Antibody variants against a basic patch on ribosomal protein uS15c

A surface rich in lysine and arginine poses an awkward chemical problem: its charges are comfortable in water, and a binder that covers them must compensate for the water it displaces. The site considered here, on small ribosomal subunit protein uS15c from flowering plants (Mesangiospermae), mixed such residues with aliphatic ones across two helical stretches and their connecting loop. All structures and changes in binding described here were computed, not measured.

Target sequence: MQYFHPDNMSSAEKMKIELAKVREEFKMSESDCGSARVQVAQLTTKIKHLSSVLHKKDKHSRKGLIAMVQRRKKLLKYMRRTDWDSYCLSLSKLGLRDNPDYKF

Starting antibody Fv: VH: EVQLVQSGAEVKKPGESLKISCKGSGYTFTDYDIGWVRQMPGKGLEWMGDIMTKIGVPTYSEKFKVQVTISADKSISTAYLQWSSLKASDTAMYYCARGGSDDEGDDGTTYLYWGQGTLVTVSS VL: DIVMTQTPLSLSVTPGQPASISCRSSQSLLDKDGNNYLHWYLQKPGQSPQLLIYKASNRYSGVPDRFSGSGSGTDFTLKISRVEAEDVGVYYCSQSFSKLDTFGQGTKVEIK

The predicted pose of the binder on its target:
């Protein structure tokens, strides 16, 4: 006997649901599919998940985590200089800190 | 030459905060993880956690994850171990060690270089 | 966490005689590529730990060939073919198979 149960949901399915939830929370408008703040929020969700399951000897996963953190940094620097309100919202809602590297 | 130089011995009272340091030199600091290992007086080695120095992401042993904070400042090639409120049971020697790397050269999973240790004594 | 169990916890050896230390893990340390993520360290009195053997059987550079490691999966052994005075200290096995490293309890080796 087999039926769908929340505990049987794959990690990929759970991630897809969480990313959709995060996109809805951070979108700037109904048409917003990829603004910097949506991307930062989705990256933060992925970073938190990968950090929690990362096997430190898995070089492929380590490179992926590094790339996501660096991409998020790039987007945060962009928002800091171009959209202060979204930057502050992102820091507050995602539990991120202002970083001297994001200035200038 | 690769070196890990730790901050000096500490004598503290219960309830005080403490942050000890581990400065790496002779290599590219952000290419390697830094691990922290506790050794209580007369006891064995206990892995506390490590940090990916390139991006500042720590991993903690379950035993220590609510007791300490591991961090790094890559601008000065330094990793940190800190307590917000010390207990007498925190009396121990604390080692840092250089661990994993993105490179293939060694297995990247062993601690080849160790700091000299920081003795922390917590007593009334 | 993967539990690492060493036996014996203490060893008293006549100089020139062999010594053997066992390390058992609570789960397999063997990956799909045939690597065992089990390592041996020596902590000499008053010193920081130093690497002896990595990935079960590989001697680190400069480690004398009287040290050898063997085993796979969950059962591992460090052997010293002829114990010398400089070999005194505490030997630890460790695993790096999981994201959370763990050490064995240590085996104190003394000369009698």
């Amino acid at each position: 006997m087999q039926y769908f149960h929340p505990d049987n949901m794959s990690s990929a399915e759970k991630m897809k649901i969480e990313l959709a939830k995060v996109r809805e929370e951070f979108k700037m408008s109904e048409s917003d599919c990829g603004s910097a703040r949506v991307q930062v929020a989705q990256l933060t969700t992925k970073i938190k998940h990968l950090s929690s399951v990362l096997h430190k000897k898995d070089k492929h996963s380590r490179k992926g985590l590094i790339a996501m953190v660096q991409r998020r940094k790039k987007l945060l620097k962009y928002m800091r200089r171009t959209d202060w309100d979204s930057y502050c919202l992102s820091l507050s809602k995602l539990g991120l800190r202002d970083n001297p590297d994001y200035k200038f | 030459e690769v070196q890990l130089v730790q901050s000096g011995a500490e004598v503290k009272k219960p309830g005080e905060s403490l942050k000890i340091s581990c400065k790496g030199s002779g290599y590219t600091f952000t290419d390697y993880d830094i691990g922290w290992v506790r050794q209580m007086p007369g006891k064995g080695l206990e892995w506390m956690g490590d940090i990916m120095t390139k991006i500042g992401v720590p991993t903690y042993s379950e035993k220590f994850k609510v007791q300490v904070t591991i961090s790094a400042d890559k601008s000065i090639s330094t990793a940190y171990l800190q307590w917000s409120s010390l207990k007498a049971s925190d009396t121990a020697m604390y080692y840092c060690a250089r661990g994993g790397s993105d490179d293939e050269g060694d297995d990247g999973t062993t601690y080849l270089y160790w700091g000299q240790g920081t003795l922390v004594t917590v007593s009334s | 966490d993967i539990v690492m169990t060493q036996t014996p916890l203490s060893l008293s050896v006549t100089p020139g005689q062999p010594a053997s230390i066992s390390c058992r893990s609570s789960q397999s340390l063997l990956d799909k590529d045939g690597n065992n993520y089990l390592h041996w360290y020596l902590q000499k009195p008053g010193q920081s730990p130093q690497l002896l053997i990595y990935k079960a059987s590989n001697r680190y550079s400069g480690v004398p060939d009287r040290f050898s490691g063997s085993g796979s999966g969950t059962d591992f052994t460090l052997k010293i073919s002829r114990v010398e005075a400089e070999d005194v200290g505490v030997y630890y096995c460790s695993q790096s198979f999981s994201k959370l490293d763990t050490f064995g309890q240590g085996t104190k080796v003394e000369i009698k």

Antibody residues carry HC or LC for the heavy or light chain, and unprefixed residues belong to the target. Numbering runs sequentially along each chain, not by an antibody scheme.

At the start, HC Asp33 and HC Asp102 formed salt bridges with Arg62, while HC Asp50 and LC Asp101 paired with Lys56. HC Met52, HC Lys54 and HC Ile55 lay against the helix around Ile66, and the third LC binding loop met the stretch from Ser52 to Lys56. Each step edited the incumbent, the best design up to that point.

In step 1, when LC S98H was introduced, predicted binding was essentially unchanged. The serine had only grazed His55 and Lys56, and the histidine merely brushed His55. Neighbouring LC Phe97 gained contact with Lys57, to no evident benefit, and the starting design remained the incumbent.

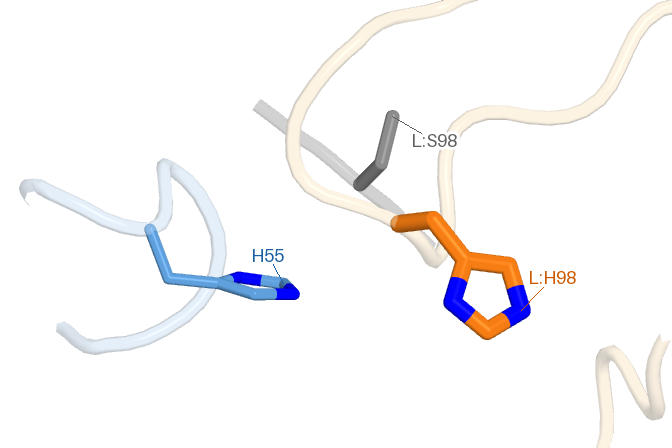
LC S98H beside His55, with the old side chain gray, the new one orange and target residues blue. Only one of the repeated predictions is pictured each time, with dashes for its possible hydrogen bonds; a bond that most other predictions lack is treated as absent in the text.

Once HC D50W/T109Q was introduced in step 2, the modelled interaction stayed about as strong. Tryptophan traded the aspartate's salt bridge with Lys56 for packing against Leu54 and Lys56. The glutamine just reached Lys56, which also gained a hydrogen bond from HC Tyr111. Gains and losses may have cancelled, and neither edit was kept.

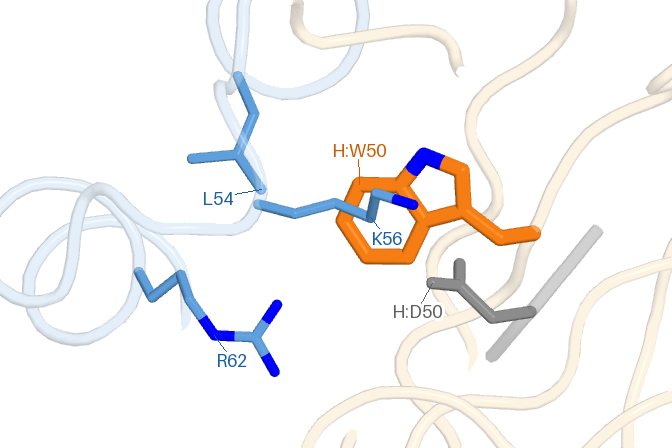
HC D50W with Leu54, Lys56 and Arg62.

For step 3, HC D33E with LC F97V, the computed call was flat. Glutamate kept the negative charge and the Arg62 salt bridge, adding some packing. The valine lost the phenylalanine's backbone hydrogen bond to His55, while LC Asp31 came against Lys57. The incumbent stayed.

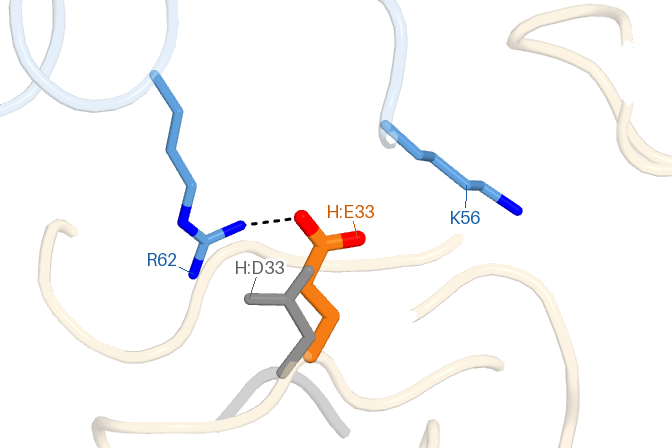
HC D33E with Lys56 and Arg62.

In step 4, HC S101D was predicted to leave binding about the same. An extra acid might seem suited to a basic target, but this one found no lasting partner. The serine's backbone hydrogen bond to Lys59 disappeared, while LC Ser96 and LC Ser98 gained backbone bonds to His55. The edit was set aside.

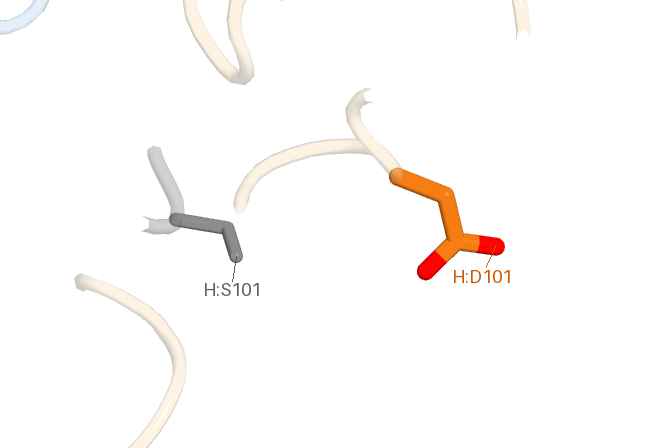
HC S101D, with the old binder superimposed on the new pose.

When HC S101F/D102N/E104L entered the incumbent in step 5, expected binding hardly moved. The Lys59 backbone bond of HC Ser101 and the Arg62 salt bridge of HC Asp102 were lost, and none of the new residues held on to the target. This part of the loop therefore seemed tolerant of change. The edits were not retained.

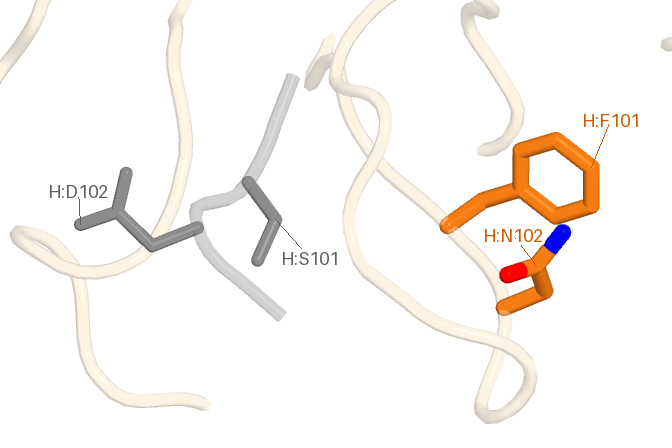
HC S101F/D102N, with the old binder superimposed on the new pose.

Once LC K99R was made in step 6, the predicted interaction strengthened. Lysine had hydrogen-bonded to the Ser52 backbone and rested on Leu54. Arginine kept that bond and lay along Ser52, Val53, Leu54 and His55. Since both are positive, the gain probably came from arginine's broad, flat guanidinium group, which offers more surface and more hydrogen-bond donors where a helix ends. LC Ser96 and LC Ser98 also gained backbone bonds to His55, although these had appeared in step 4 without a net benefit. This variant became the incumbent.

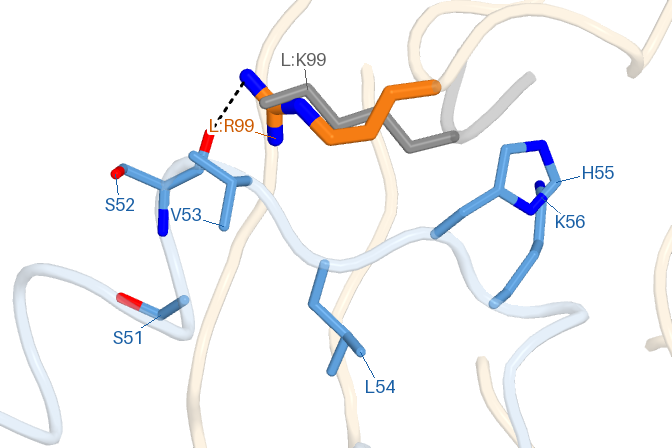
LC K99R along Ser51 to Lys56.

The computed call for step 7, HC D33N/I55M with LC R99H, was binding sharply down. The edits removed the acid facing Arg62, altered the contact with Leu65, Ile66 and Val69, and replaced the newly added arginine. The variant could not be placed reliably on the target, and no single edit could be blamed. It was discarded.

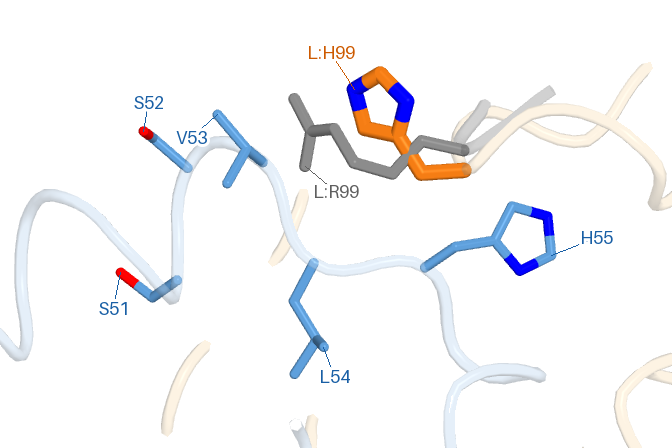
LC R99H near Ser51 to His55, with the variant overlaid on the earlier design's pose.

In step 8, LC R99I was predicted to weaken binding greatly, and was dropped. No dependable bound arrangement emerged, but this edit isolated the position. Isoleucine is short and branched, and its side chain cannot donate hydrogen bonds, so it presumably could neither engage the Ser52 backbone nor cover the stretch to His55.

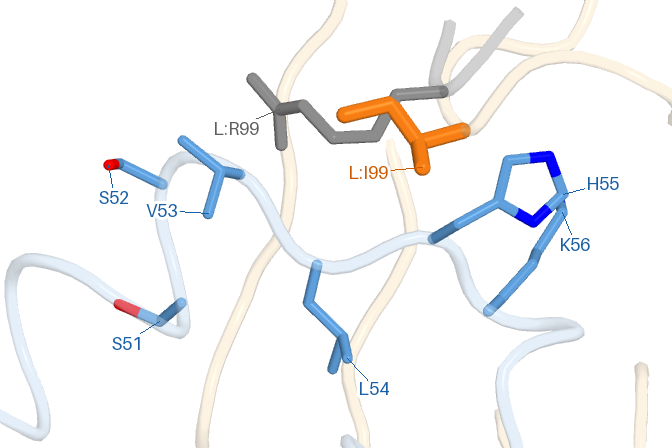
LC R99I with Ser51 to Lys56.

When LC S98Y/R99Q was introduced in step 9, predicted binding fell steeply. The serine had made a backbone bond to His55, beside the arginine's contacts, but the new complex was too uncertain to read. Glutamine can donate hydrogen bonds yet lacks arginine's reach and charge, and the bulky tyrosine may have added to the cost. Neither was kept.

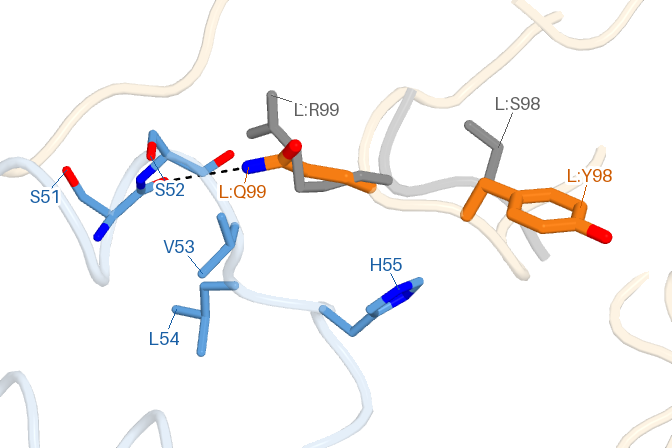
LC S98Y/R99Q with Ser51 to His55.

Once HC M52W/T110F and LC R99K were combined in step 10, the modelled interaction weakened. Tryptophan kept methionine's contacts with Arg62, Leu65 and Ile66 and added Leu54, while HC position 110 stayed disengaged. Lysine exchanged arginine's broad contact for a backbone bond to Lys56. The His55 bonds of LC Ser96 and LC Ser98 vanished, as did a salt bridge from LC Asp31 to Lys57. New polar contacts to Lys57, Lys59 and Arg62 apparently did not compensate, and the incumbent stood.

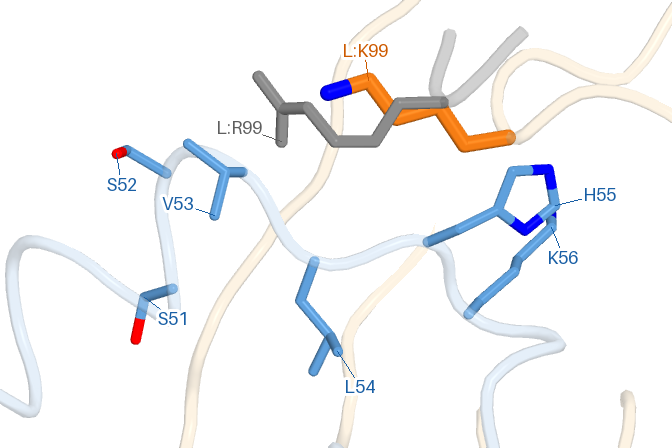
LC R99K with Ser51 to Lys56.

For step 11, HC D33Y/D107W, the call was that predicted binding went down. Tyrosine leaned on Lys56 in place of the aspartate's salt bridge to Arg62, and tryptophan lost a backbone bond that HC Asp107 had made to Lys59. LC Arg99 also shifted its hydrogen bonds and approached the like charge of Lys56. Given glutamate's tolerance in step 3, losing the acid at HC position 33 was a plausible cause, though not an isolated one. Both edits were rejected.

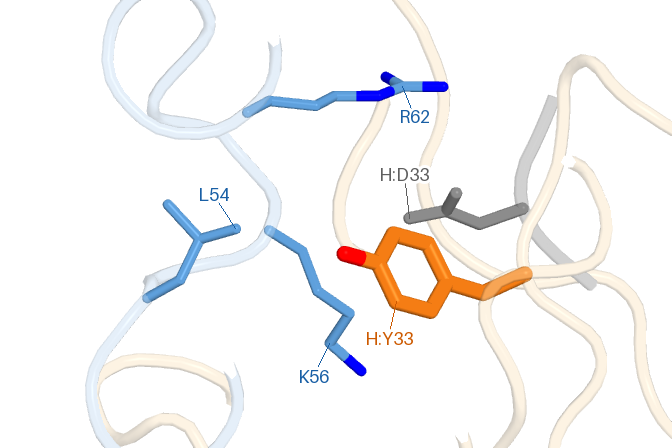
HC D33Y with Leu54, Lys56 and Arg62.

In step 12, HC I55W was predicted to weaken binding severely, and was not kept. Isoleucine had nestled against Leu65, Ile66 and Val69. Tryptophan is also hydrophobic, but its large, rigid ring probably did not fit there, although no trustworthy complex was available to show a clash.

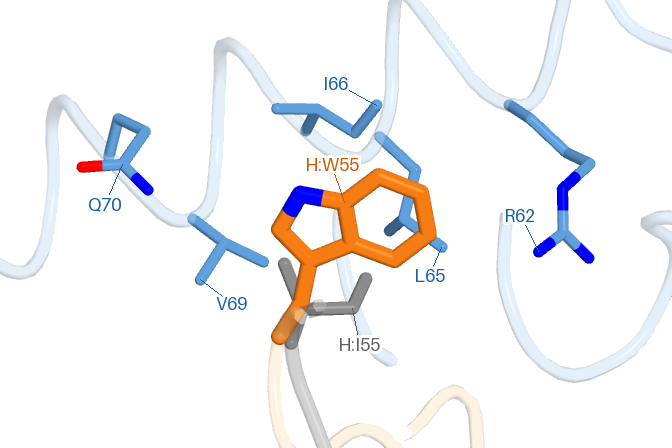
HC I55W with Arg62, Leu65, Ile66, Val69 and Gln70.

When HC M52E/D107Y and LC R99H were introduced in step 13, expected binding was much weaker, and the incumbent remained. The binding geometry was unresolved. Glutamate put a charge where methionine had touched Arg62 and the nonpolar Leu65 and Ile66, and tyrosine replaced a Lys59 partner, but losing the arginine might alone have sufficed.

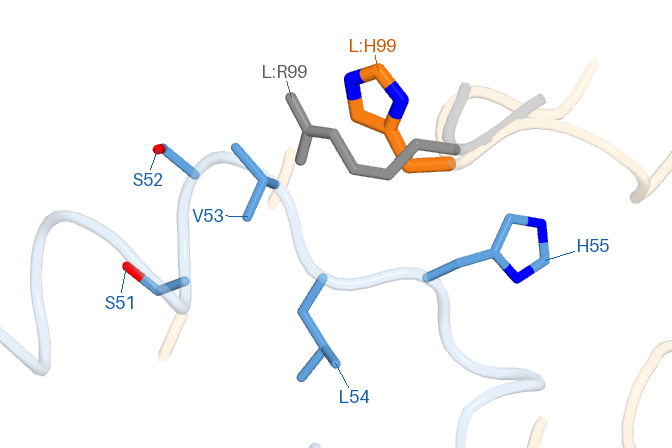
LC R99H beside Ser51 to His55, with the variant overlaid on the earlier design's pose.

Once LC K32S/F97T was made in step 14, the predicted interaction strengthened, and both edits joined the incumbent. The contacts did not explain why: neither residue at LC position 32 engaged the target steadily, and threonine kept phenylalanine's backbone bond to His55. Removing a positive charge may have eased repulsion from this basic surface, but the edits were not tested separately.

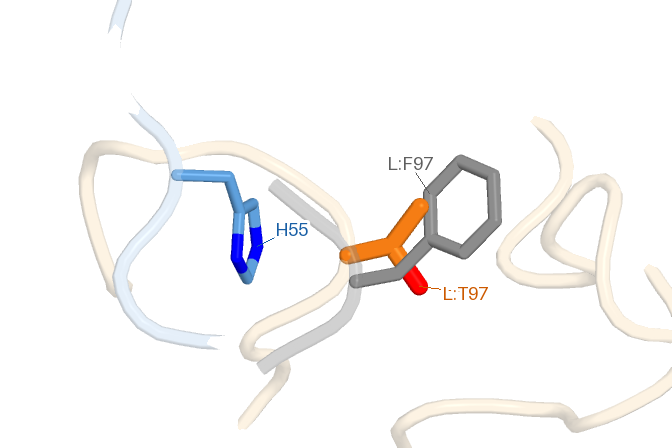
LC F97T with His55.

The computed call for step 15, HC D50Y/V57I/T109G, was binding up, and all three were carried forward. Tyrosine packed against Lys56 in place of the salt bridge, plausibly because lysine's long hydrocarbon stem suits an aromatic ring. Isoleucine settled on Leu65, whereas valine had only skimmed Ser51 and Val69. Glycine, like the threonine before it, made only glancing contact, and HC Asp102 regained its Arg62 salt bridge, which had come and gone between models. Credit belonged to the set, particularly as an aromatic at HC position 50 had brought no net gain in step 2.

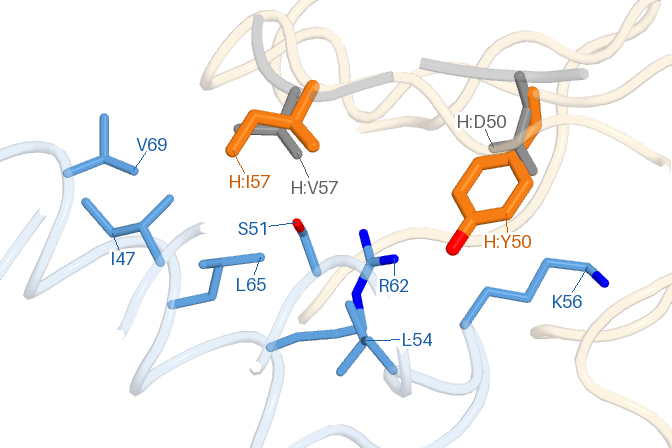
HC D50Y/V57I with nearby target residues, including Leu54, Lys56, Leu65 and Val69.

In step 16, HC G105A with LC R99S was predicted to weaken binding greatly. HC position 105 had no stable target contact before or after. The incumbent's arginine had bonded to the backbones of Ser51, Ser52 and Leu54 and lain against Val53 and His55, whereas the short serine scarcely reached the loop. LC Ser96 and LC Ser98 lost their His55 bonds too. A new bond from HC Tyr111 to Lys56 apparently could not make up the difference, and the variant was discarded.

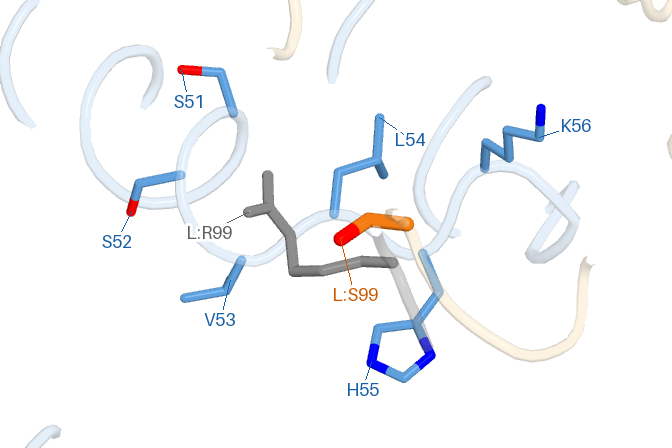
LC R99S with Ser51 to Lys56.

The best design was thus the incumbent from step 15, carrying HC D50Y/V57I/T109G and LC K32S/F97T/K99R. It was predicted to bind far better than the start, with a confidently modelled interface.

Final sequence: VH: EVQLVQSGAEVKKPGESLKISCKGSGYTFTDYDIGWVRQMPGKGLEWMGYIMTKIGIPTYSEKFKVQVTISADKSISTAYLQWSSLKASDTAMYYCARGGSDDEGDDGGTYLYWGQGTLVTVSS VL: DIVMTQTPLSLSVTPGQPASISCRSSQSLLDSDGNNYLHWYLQKPGQSPQLLIYKASNRYSGVPDRFSGSGSGTDFTLKISRVEAEDVGVYYCSQSTSRLDTFGQGTKVEIK

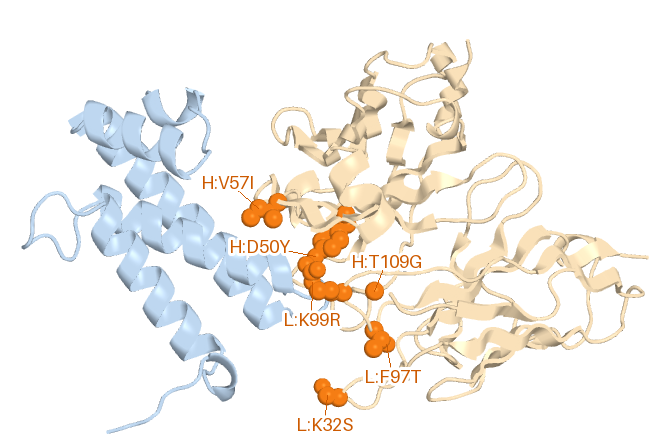
The whole final complex, with the target pale blue, the binder pale orange and side chains that differ from the start as orange spheres.

The predictions most clearly favored arginine at LC position 99, hydrogen-bonding to the target backbone at Ser51, Ser52 and Leu54, with LC positions 96 to 98 holding His55 through backbone bonds. On the helix bearing Leu65, Ile66 and Val69, they favored moderately sized hydrophobic side chains, as in HC Met52, HC Ile55 and HC Ile57. The best model placed acids at specific partners: HC Asp33 at Arg62, LC Asp31 at Lys57 and LC Asp101 at Lys56, which also accepted an aromatic neighbour at HC position 50. HC positions 101, 102 and 104 appeared undemanding. The predictions argued against replacing LC Arg99, even with lysine, against tryptophan's bulk at HC position 55 and, less certainly, against removing the acid at HC position 33.